The target is the transcriptional regulator MraZ from Slackia.

Target sequence: MTALFGEYRHKVDAKGRLTLPSPFRKALTEETQLVVVPSTKNEFLSVYTAEGFETWVDALFEKRGGFNPSDRMHVLARTKLNASAVSSSMDSVGRINLASKQRELAGLDKDVVLIGNTDHFEIWDAKRWDEFQSSIDLDALLFS

Starting minibinder sequence: SQRALAERQGRLSAEAQRHVARNDFEAALPVQSEMADIAMLLDNKELPELLGDLNDLLFEADSNPGRVPAVKPQIAEVFERIGRGIREVLAQ

Computed backbone of the complex, before any changes:
């Protein structure tokens, strides 16, 4: 899959569908299974391919020495992550459906911002994104 | 039926074009969404992509008033191609 970058402002329609910007539409096919999952603090929705979601989950446990099926906290965490995930796909117009419960959890209204994040993208409420971005000093975070 | 869907698509296209003529891009977006739903049902493989392109252009014009003179001719071109697709379905 082509890497995804950039910030794109858009609107969720009355039926909860979001038309992907052209670069994202071209990176996907209608057969690509997508997985929509809320961020851990419910600040945005992440959209992965099914393979990308699995890789991301594995990477979370790699920081802790890999997934340990004998560790109850590992098992419960994986269960919660998978239970929060909703399958989706892109239609022939280039739209994806966002489940109403996930939109509520992430606080999404009509106006959203899509952020390309290399192997997935994020969907933020536009007002929250503007507040988040205004509060972040990248230089202080990475180079201080 | 294909004919009934194509006729409805034509009426929606005319409605969306009236909104665009008034620079009311916000009003055109819901009409485009309904056109997109119909495009997925029509026997013409080009229409769905055209509706995605229309969405991009309408949203760009709605969000960027200074871009409207550059975007409106592109919107007109997409409506022309949509019209051709509708006529192809009606000719079947």
């Amino acid at each position: 899959m082509t890497a995804l970058f950039g910030e794109y402002r858009h609107k969720v329609d009355a039926k909860g569908r979001l038309t992907l910007p052209s670069p994202f539409r071209k990176a996907l096919t209608e057969e690509t299974q997508l997985v929509v999952v809320p961020s851990t603090k419910n600040e945005f929705l992440s959209v992965y391919t099914a393979e990308g979601f699995e890789t991301w989950v594995d990477a979370l446990f790699e920081k802790r020495g890999g997934f340990n099926p004998s560790d109850r906290m590992h098992v419960l965490a994986r269960t919660k992550l998978n239970a929060s995930a909703v399958s989706s796909s892109m239609d022939s117009v280039g739209r994806i459906n966002l489940a109403s419960k996930q939109r509520e959890l992430a606080g999404l209204d009509k106006d959203v911002v899509l952020i390309g994040n290399t192997d997935h993208f994020e969907i933020w409420d536009a007002k929250r994104w503007d507040e988040f971005q205004s509060s972040i000093d990248l230089d202080a975070l990475l180079f201080s | 039926s294909q004919r009934a869907l194509a006729e409805r698509q034509g009426r929606l296209s005319a409605e969306a074009q009236r909104h665009v003529a008034r620079n009311d891009f916000e009003a055109a977006l819901p009409v485009q969404s309904e056109m997109a739903d119909i495009a997925m049902l029509l026997d013409n493989k080009e229409l769905p992509e055209l509706l995605g392109d229309l969405n991009d252009l309408l949203f760009e014009a709605d969000s960027n008033p200074g871009r409207v003179p550059a975007v409106k001719p592109q919107i007109a071109e997409v409506f022309e191609r949509i019209g051709r697709g509708i006529r192809e379905v009606l000719a079947q």

Every structure and binding effect described here is a computational prediction, not a measurement.

The first mutant pairs L51Y with D56A in binder helix 3, where L51 grazes target V93 and D56 forms a salt bridge with target R25. Applied to the starting design, the pair yields a far looser predicted binder, so the start remains the incumbent, the best design so far. No reliable bound structure emerges. Losing the charge pair and crowding the interface with tyrosine are both plausible causes.

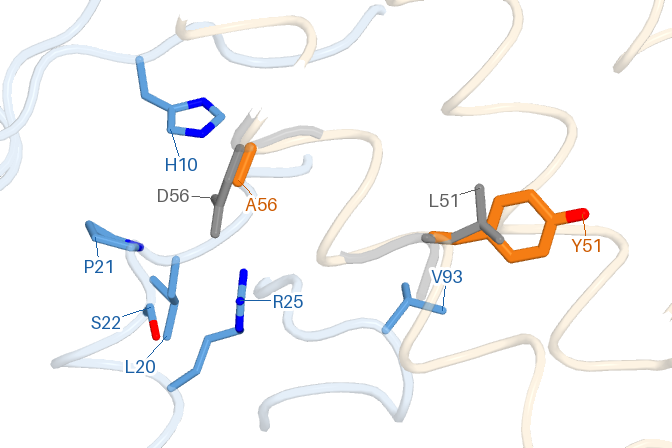
Binder D56A and L51Y near target S22, R25 and V93, with old side chains in gray, new ones in orange and target residues in blue. In every panel, a dashed line is a polar contact in that particular model; a bond that most other predictions lack is treated as absent in the text.

A36I enlarges a helix 2 alanine that rests against target V93, and E49L replaces a helix 3 glutamate that brushes target S92. This mutant is predicted to be a much worse binder than the incumbent. It cannot be placed on the target with confidence. The branched isoleucine may not fit where a methyl group sits, though its effect is not isolated.

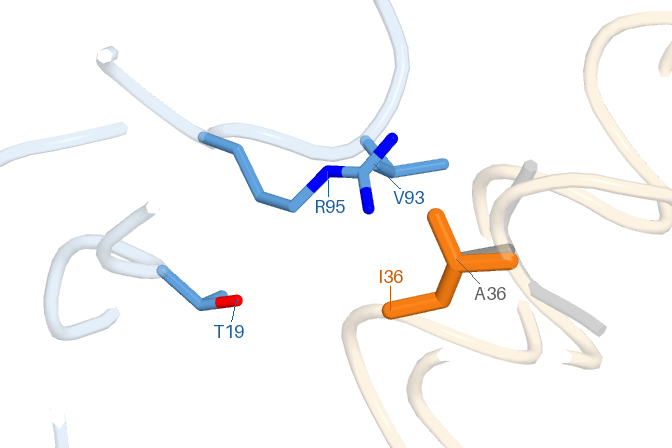
Binder A36I beside target T19, V93 and R95.

S33Y and F59Y introduce two tyrosines. In helix 2, S33 hydrogen-bonds to target D13 and R17; in helix 3, F59 lies against target R9, H10 and K11. The expectation is that binding stays about the same, and the incumbent stands. Y33 packs against target D13, R17 and R95 and hydrogen-bonds to K11, T19 and R95. Y59 keeps target H10 and K11, adding a hydrogen bond to the K11 backbone. Binder E26 and L29 also reach target K11, but binder D37 loses its salt bridge to target K15. Gains and losses may simply cancel.

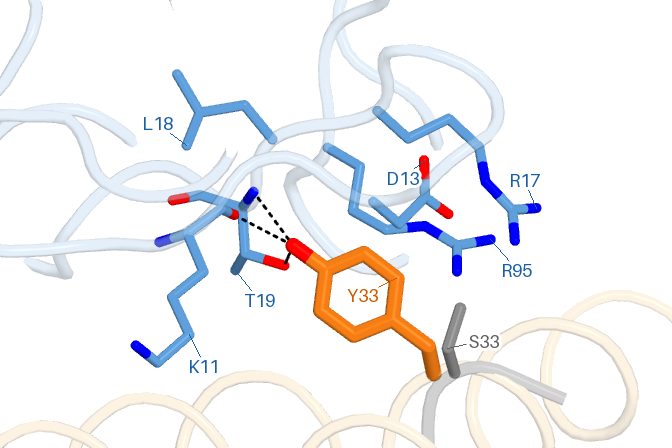
Binder S33Y among target K11, D13, R17, T19 and R95.

G52D accompanies F59Y in helix 3. G52 lightly touches target R25 and V93, while F59 covers the target strand from R9 to K11. Predicted binding is far looser, and both substitutions are dropped. No dependable complex is obtained. Since F59Y is tolerated alongside S33Y, suspicion falls on G52D: even with an arginine nearby, there may be too little room for an aspartate.

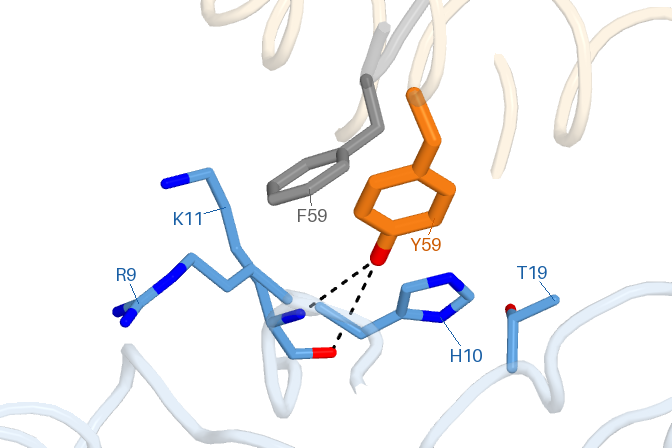
Binder F59Y near target R9, H10, K11 and T19.

E26K reverses a helix 2 charge at the edge of target K110, and D62T removes a helix 3 charge in marginal contact with target K11. Together they yield a looser predicted binder, and the incumbent stays. Neither new residue holds a steady target contact, and binder S33 loses its hydrogen bond to target R17. Acidic residues near these lysines probably supply useful attraction even without close pairing.

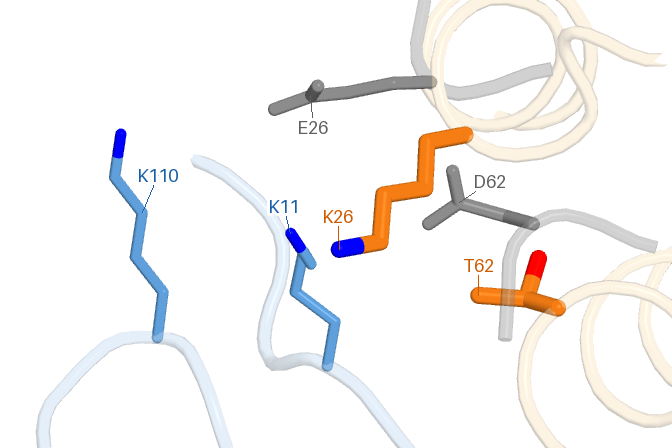
Binder E26K and D62T with target K11 and K110.

E34D and M40L both lie in helix 2. E34 has no lasting contact with the target, whereas M40 sits against target D91 and V93. The mutant is predicted to be a better binder and becomes the incumbent. D34 stays off the interface, while L40 contacts target D91, S92 and V93. Leucine is hydrophobic like methionine but less flexible, and may fit this loop more snugly, although a contribution from E34D cannot be excluded.

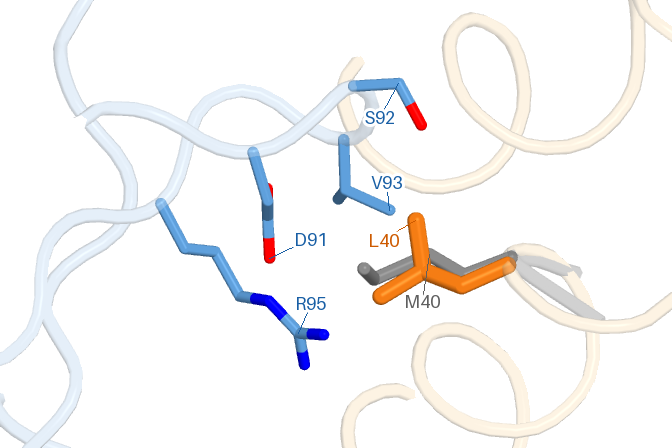
Binder M40L beside target D91, S92, V93 and R95.

E49L and L51M alter helix 3 residues that only skim target S92 and V93, respectively. The prediction is that they leave binding essentially unchanged, so the pair is not kept. M51 now packs against target V93, while L49 remains peripheral. Methionine appears to be an acceptable hydrophobic stand-in at 51. The tolerance of E49L also points to A36I as the likelier problem in that earlier pairing.

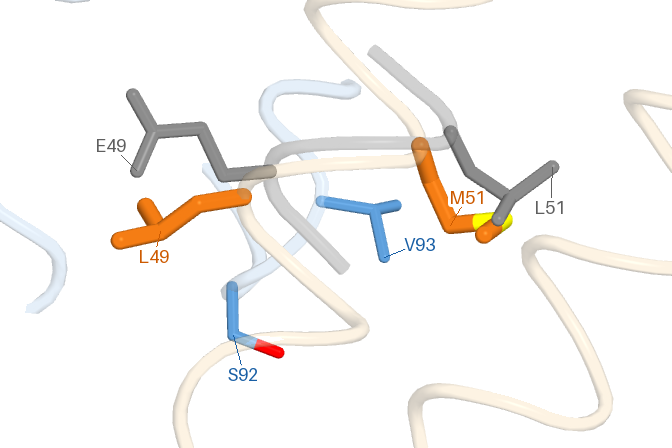
Binder L51M and E49L near target S92 and V93.

R22A removes a helix 1 arginine with no steady target contact, and E49L again replaces the glutamate at the fringe of target S92. This combination is modelled as binding more tightly, and both substitutions are carried forward. A22 does not engage the target and L49 still only brushes target S92, so the contacts do not explain the gain.

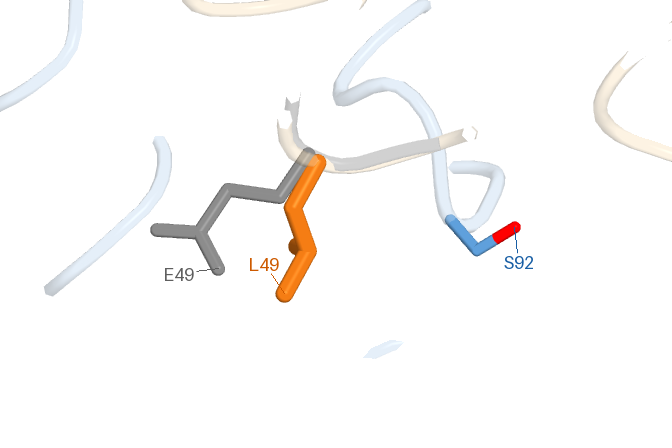
Binder E49L next to target S92.

L51N, on its own, puts a polar amide in place of the helix 3 leucine that grazes target V93. It yields a looser predicted binder and is discarded. N51 touches target V93 just as lightly. Given that methionine is tolerated here, the position probably needs hydrophobic character or a good helix former, and asparagine offers neither.

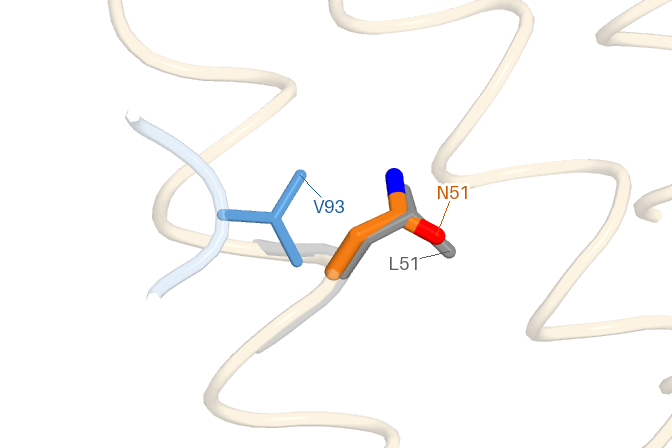
Binder L51N next to target V93.

L40W and L51W place tryptophans where L40 meets target D91 and V93 and L51 skims target V93. The mutant is computed to be a far worse binder than the incumbent. It has no trustworthy binding mode. Two large rings around the same target valine probably overfill the space, though either alone might be responsible.

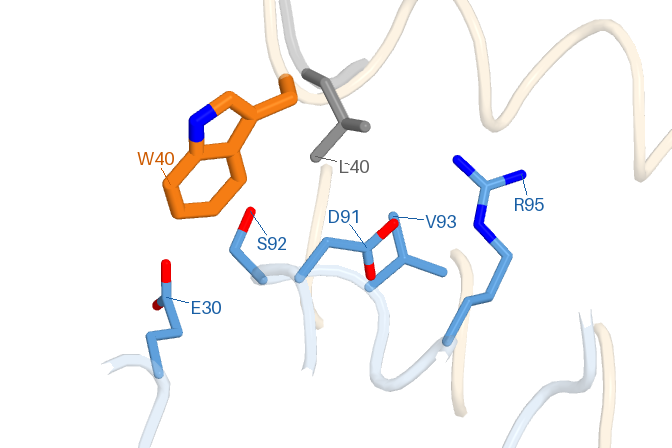
Binder L40W, laid onto the earlier design's pose, near target E30, D91, S92, V93 and R95.

D37Y is combined with F59Y. From helix 2, D37 forms salt bridges with target K15, R17 and R95, and F59 leans on target R9, H10 and K11. The expectation is that binding weakens greatly, and neither substitution is kept. The binder's placement becomes uncertain. D37Y is the likelier cause, since it swaps a compact negative charge within a basic cluster for a bulky neutral ring.

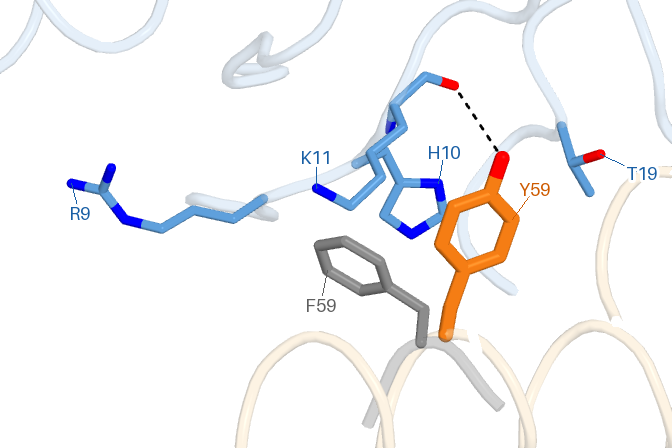
Binder F59Y alongside target R9, H10, K11 and T19.

F59S alone replaces the helix 3 ring lying across target R9, H10 and K11 with a small polar side chain. Predicted binding is far tighter, and this mutant becomes the incumbent. S59 touches only target H10, but contacts appear elsewhere. Binder E26 forms a salt bridge with target K110, the backbone of binder G52 hydrogen-bonds to target R25, and binder D56 hydrogen-bonds to the backbone of target S22. The ring may have been propping the surfaces apart, so that removing it lets polar groups meet.

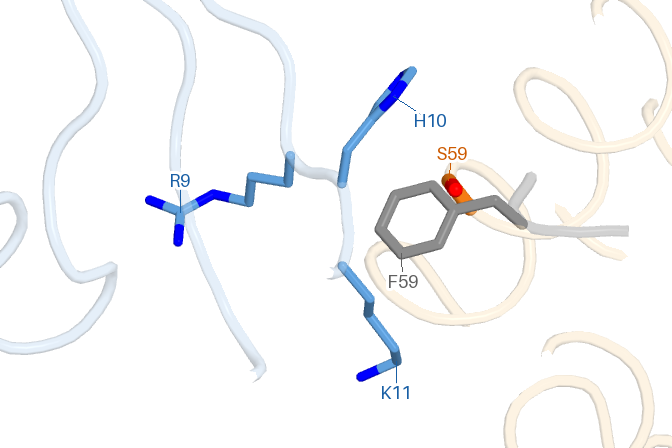
Binder F59S facing target R9, H10 and K11.

S13L in helix 1 and A76S in helix 4 change residues that make no regular contact with the target. They yield a predicted binder about equivalent to the incumbent, which is retained. Neither new side chain engages the target, the likely reason that little changes.

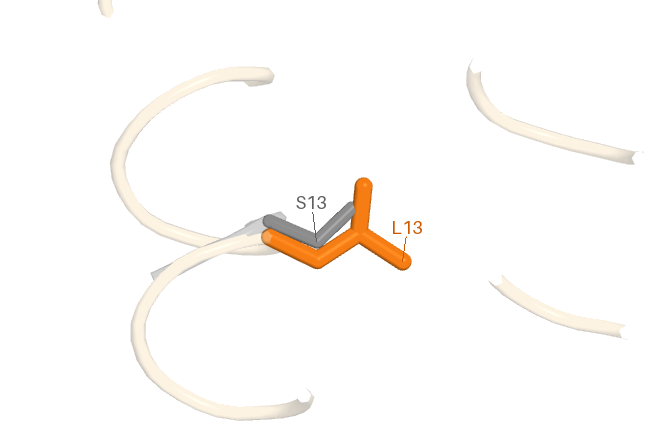
Binder S13L, with no target residue close enough to be drawn.

S59T adds a methyl group to the serine resting on target H10. The mutant is predicted to be a worse binder than the incumbent. T59 still meets target H10, but binder S63 loses its packing against target R9. As with phenylalanine, extra bulk may hinder close approach at this end of helix 3, and threonine's branching also suits helices poorly.

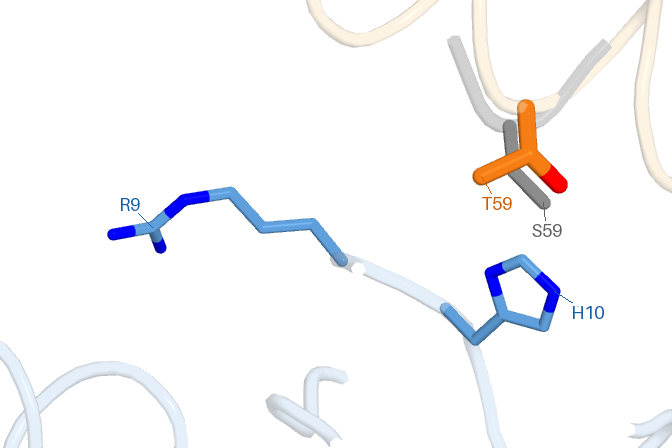
Binder S59T beside target R9 and H10.

P48T and D56R both fall in helix 3. P48 nestles against target S92 and V93, and D56 bonds to the target's S22 backbone and pairs with its R25. The prediction is that binding weakens sharply, so the incumbent stays. No convincing complex forms. An arginine facing target R25 should be repelled, and losing the proline's packing may add to the cost.

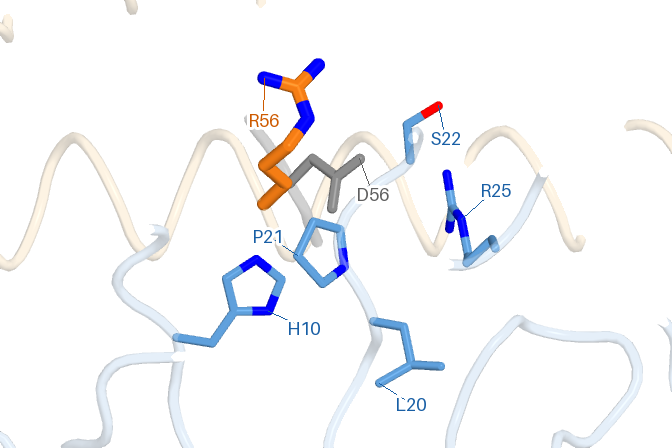
Binder D56R near target H10, L20, P21, S22 and R25.

D56K reverses the charge that engages target S22 and R25, while S59N enlarges the serine against target H10. This pair is modelled as binding far more loosely and is set aside. K56 hardly reaches target S22 and R25, with the salt bridge and hydrogen bond gone. N59 keeps target H10, but binder S63 again parts from target R9. Charge reversal at 56 and added bulk at 59 probably both contribute.

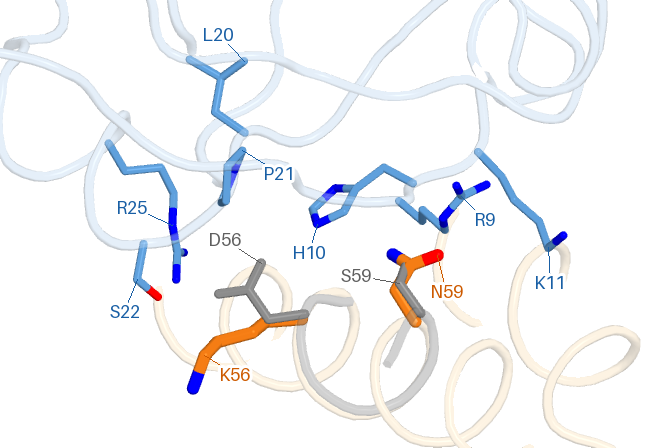
Binder D56K and S59N with target R9, H10, S22 and R25.

L49F puts an aromatic ring at the helix 3 position bordering target S92. It yields predicted binding on a par with the incumbent, so leucine stays. F49 makes the same glancing contact, suggesting that this position lies too near the rim for size to matter much.

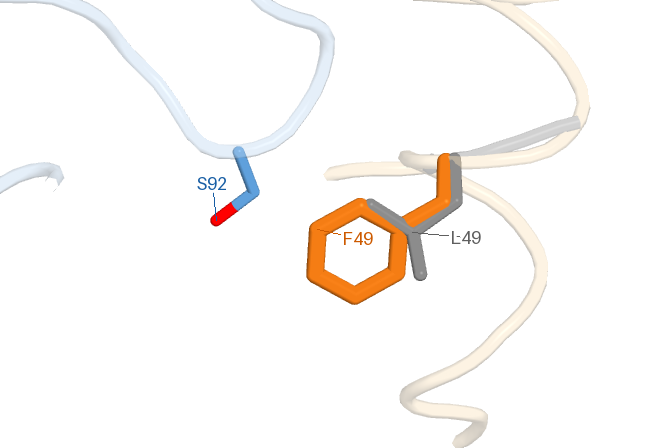
Binder L49F next to target S92.

S33H replaces the serine that hydrogen-bonds to target D13 and R17, and G52Y replaces the glycine whose backbone bonds to target R25. The mutant is predicted to be a far worse binder than the incumbent. H33 packs and hydrogen-bonds with target D13 and R95. Y52 contacts target T19, R25, V93 and G94 and bonds to the backbones of L20 and S22. However, binder P48 loses target V93, binder D53 loses its salt bridge to target R25, and binder D56 loses its bond to target S22. Since a ring at 33 is tolerated in an earlier mutant, Y52 is the likelier cause, perhaps wedging helix 3 away.

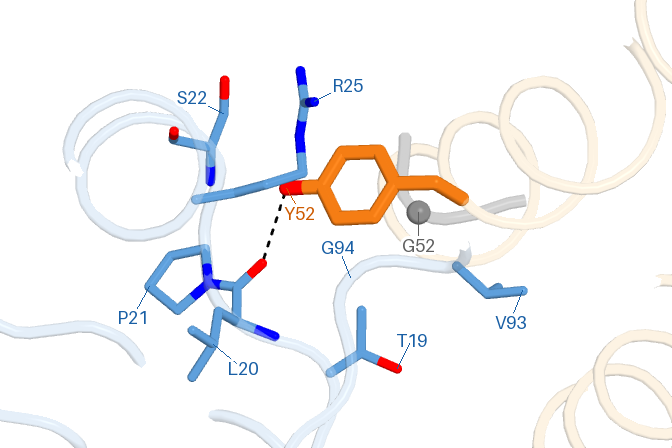
Binder G52Y among target T19, L20, S22, R25, V93 and G94.

The best design overall is the incumbent established by F59S, carrying R22A, E34D, M40L, E49L and F59S. It is predicted to bind far better than the start, with a confidently modelled interface.

Final sequence: SQRALAERQGRLSAEAQRHVAANDFEAALPVQSDMADIALLLDNKELPLLLGDLNDLLSEADSNPGRVPAVKPQIAEVFERIGRGIREVLAQ

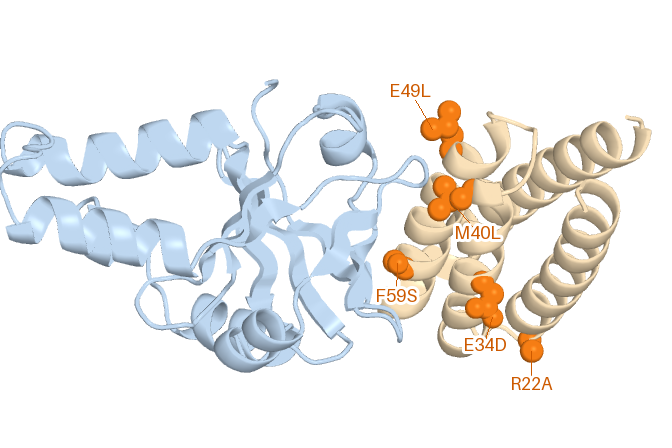
The whole final complex, with the target in pale blue, the binder in pale orange and side chains that differ from the start as orange spheres.

The predictions favor a binder whose helices 2 and 3 present acidic side chains to the basic surface of MraZ. Binder D37 pairs with target K15, R17 and R95, and binder D53 and D56 with target R25. Binder E26 and D62 reach target K110 and K11, respectively. Neutral polar residues add hydrogen bonds, from binder S33 to target D13 and R17 and from binder N55 to target H10.

Around target V93, the predictions favor nonpolar residues of modest size: binder A36, L40 and P48, with leucine or methionine at 51. Helix 3 appears to need small residues for close approach, namely glycine at 52 and serine at 59, the latter being the clearest gain from a single substitution. Binder position 49 accepts leucine or phenylalanine.

The changes to avoid are removing or reversing the interface acids, placing asparagine at 51, and adding bulk at 36, 40, 51, 52 or 59, although much of that evidence comes from paired substitutions. A large side chain can make contacts of its own and still accompany weaker predicted binding when its neighbors lose theirs.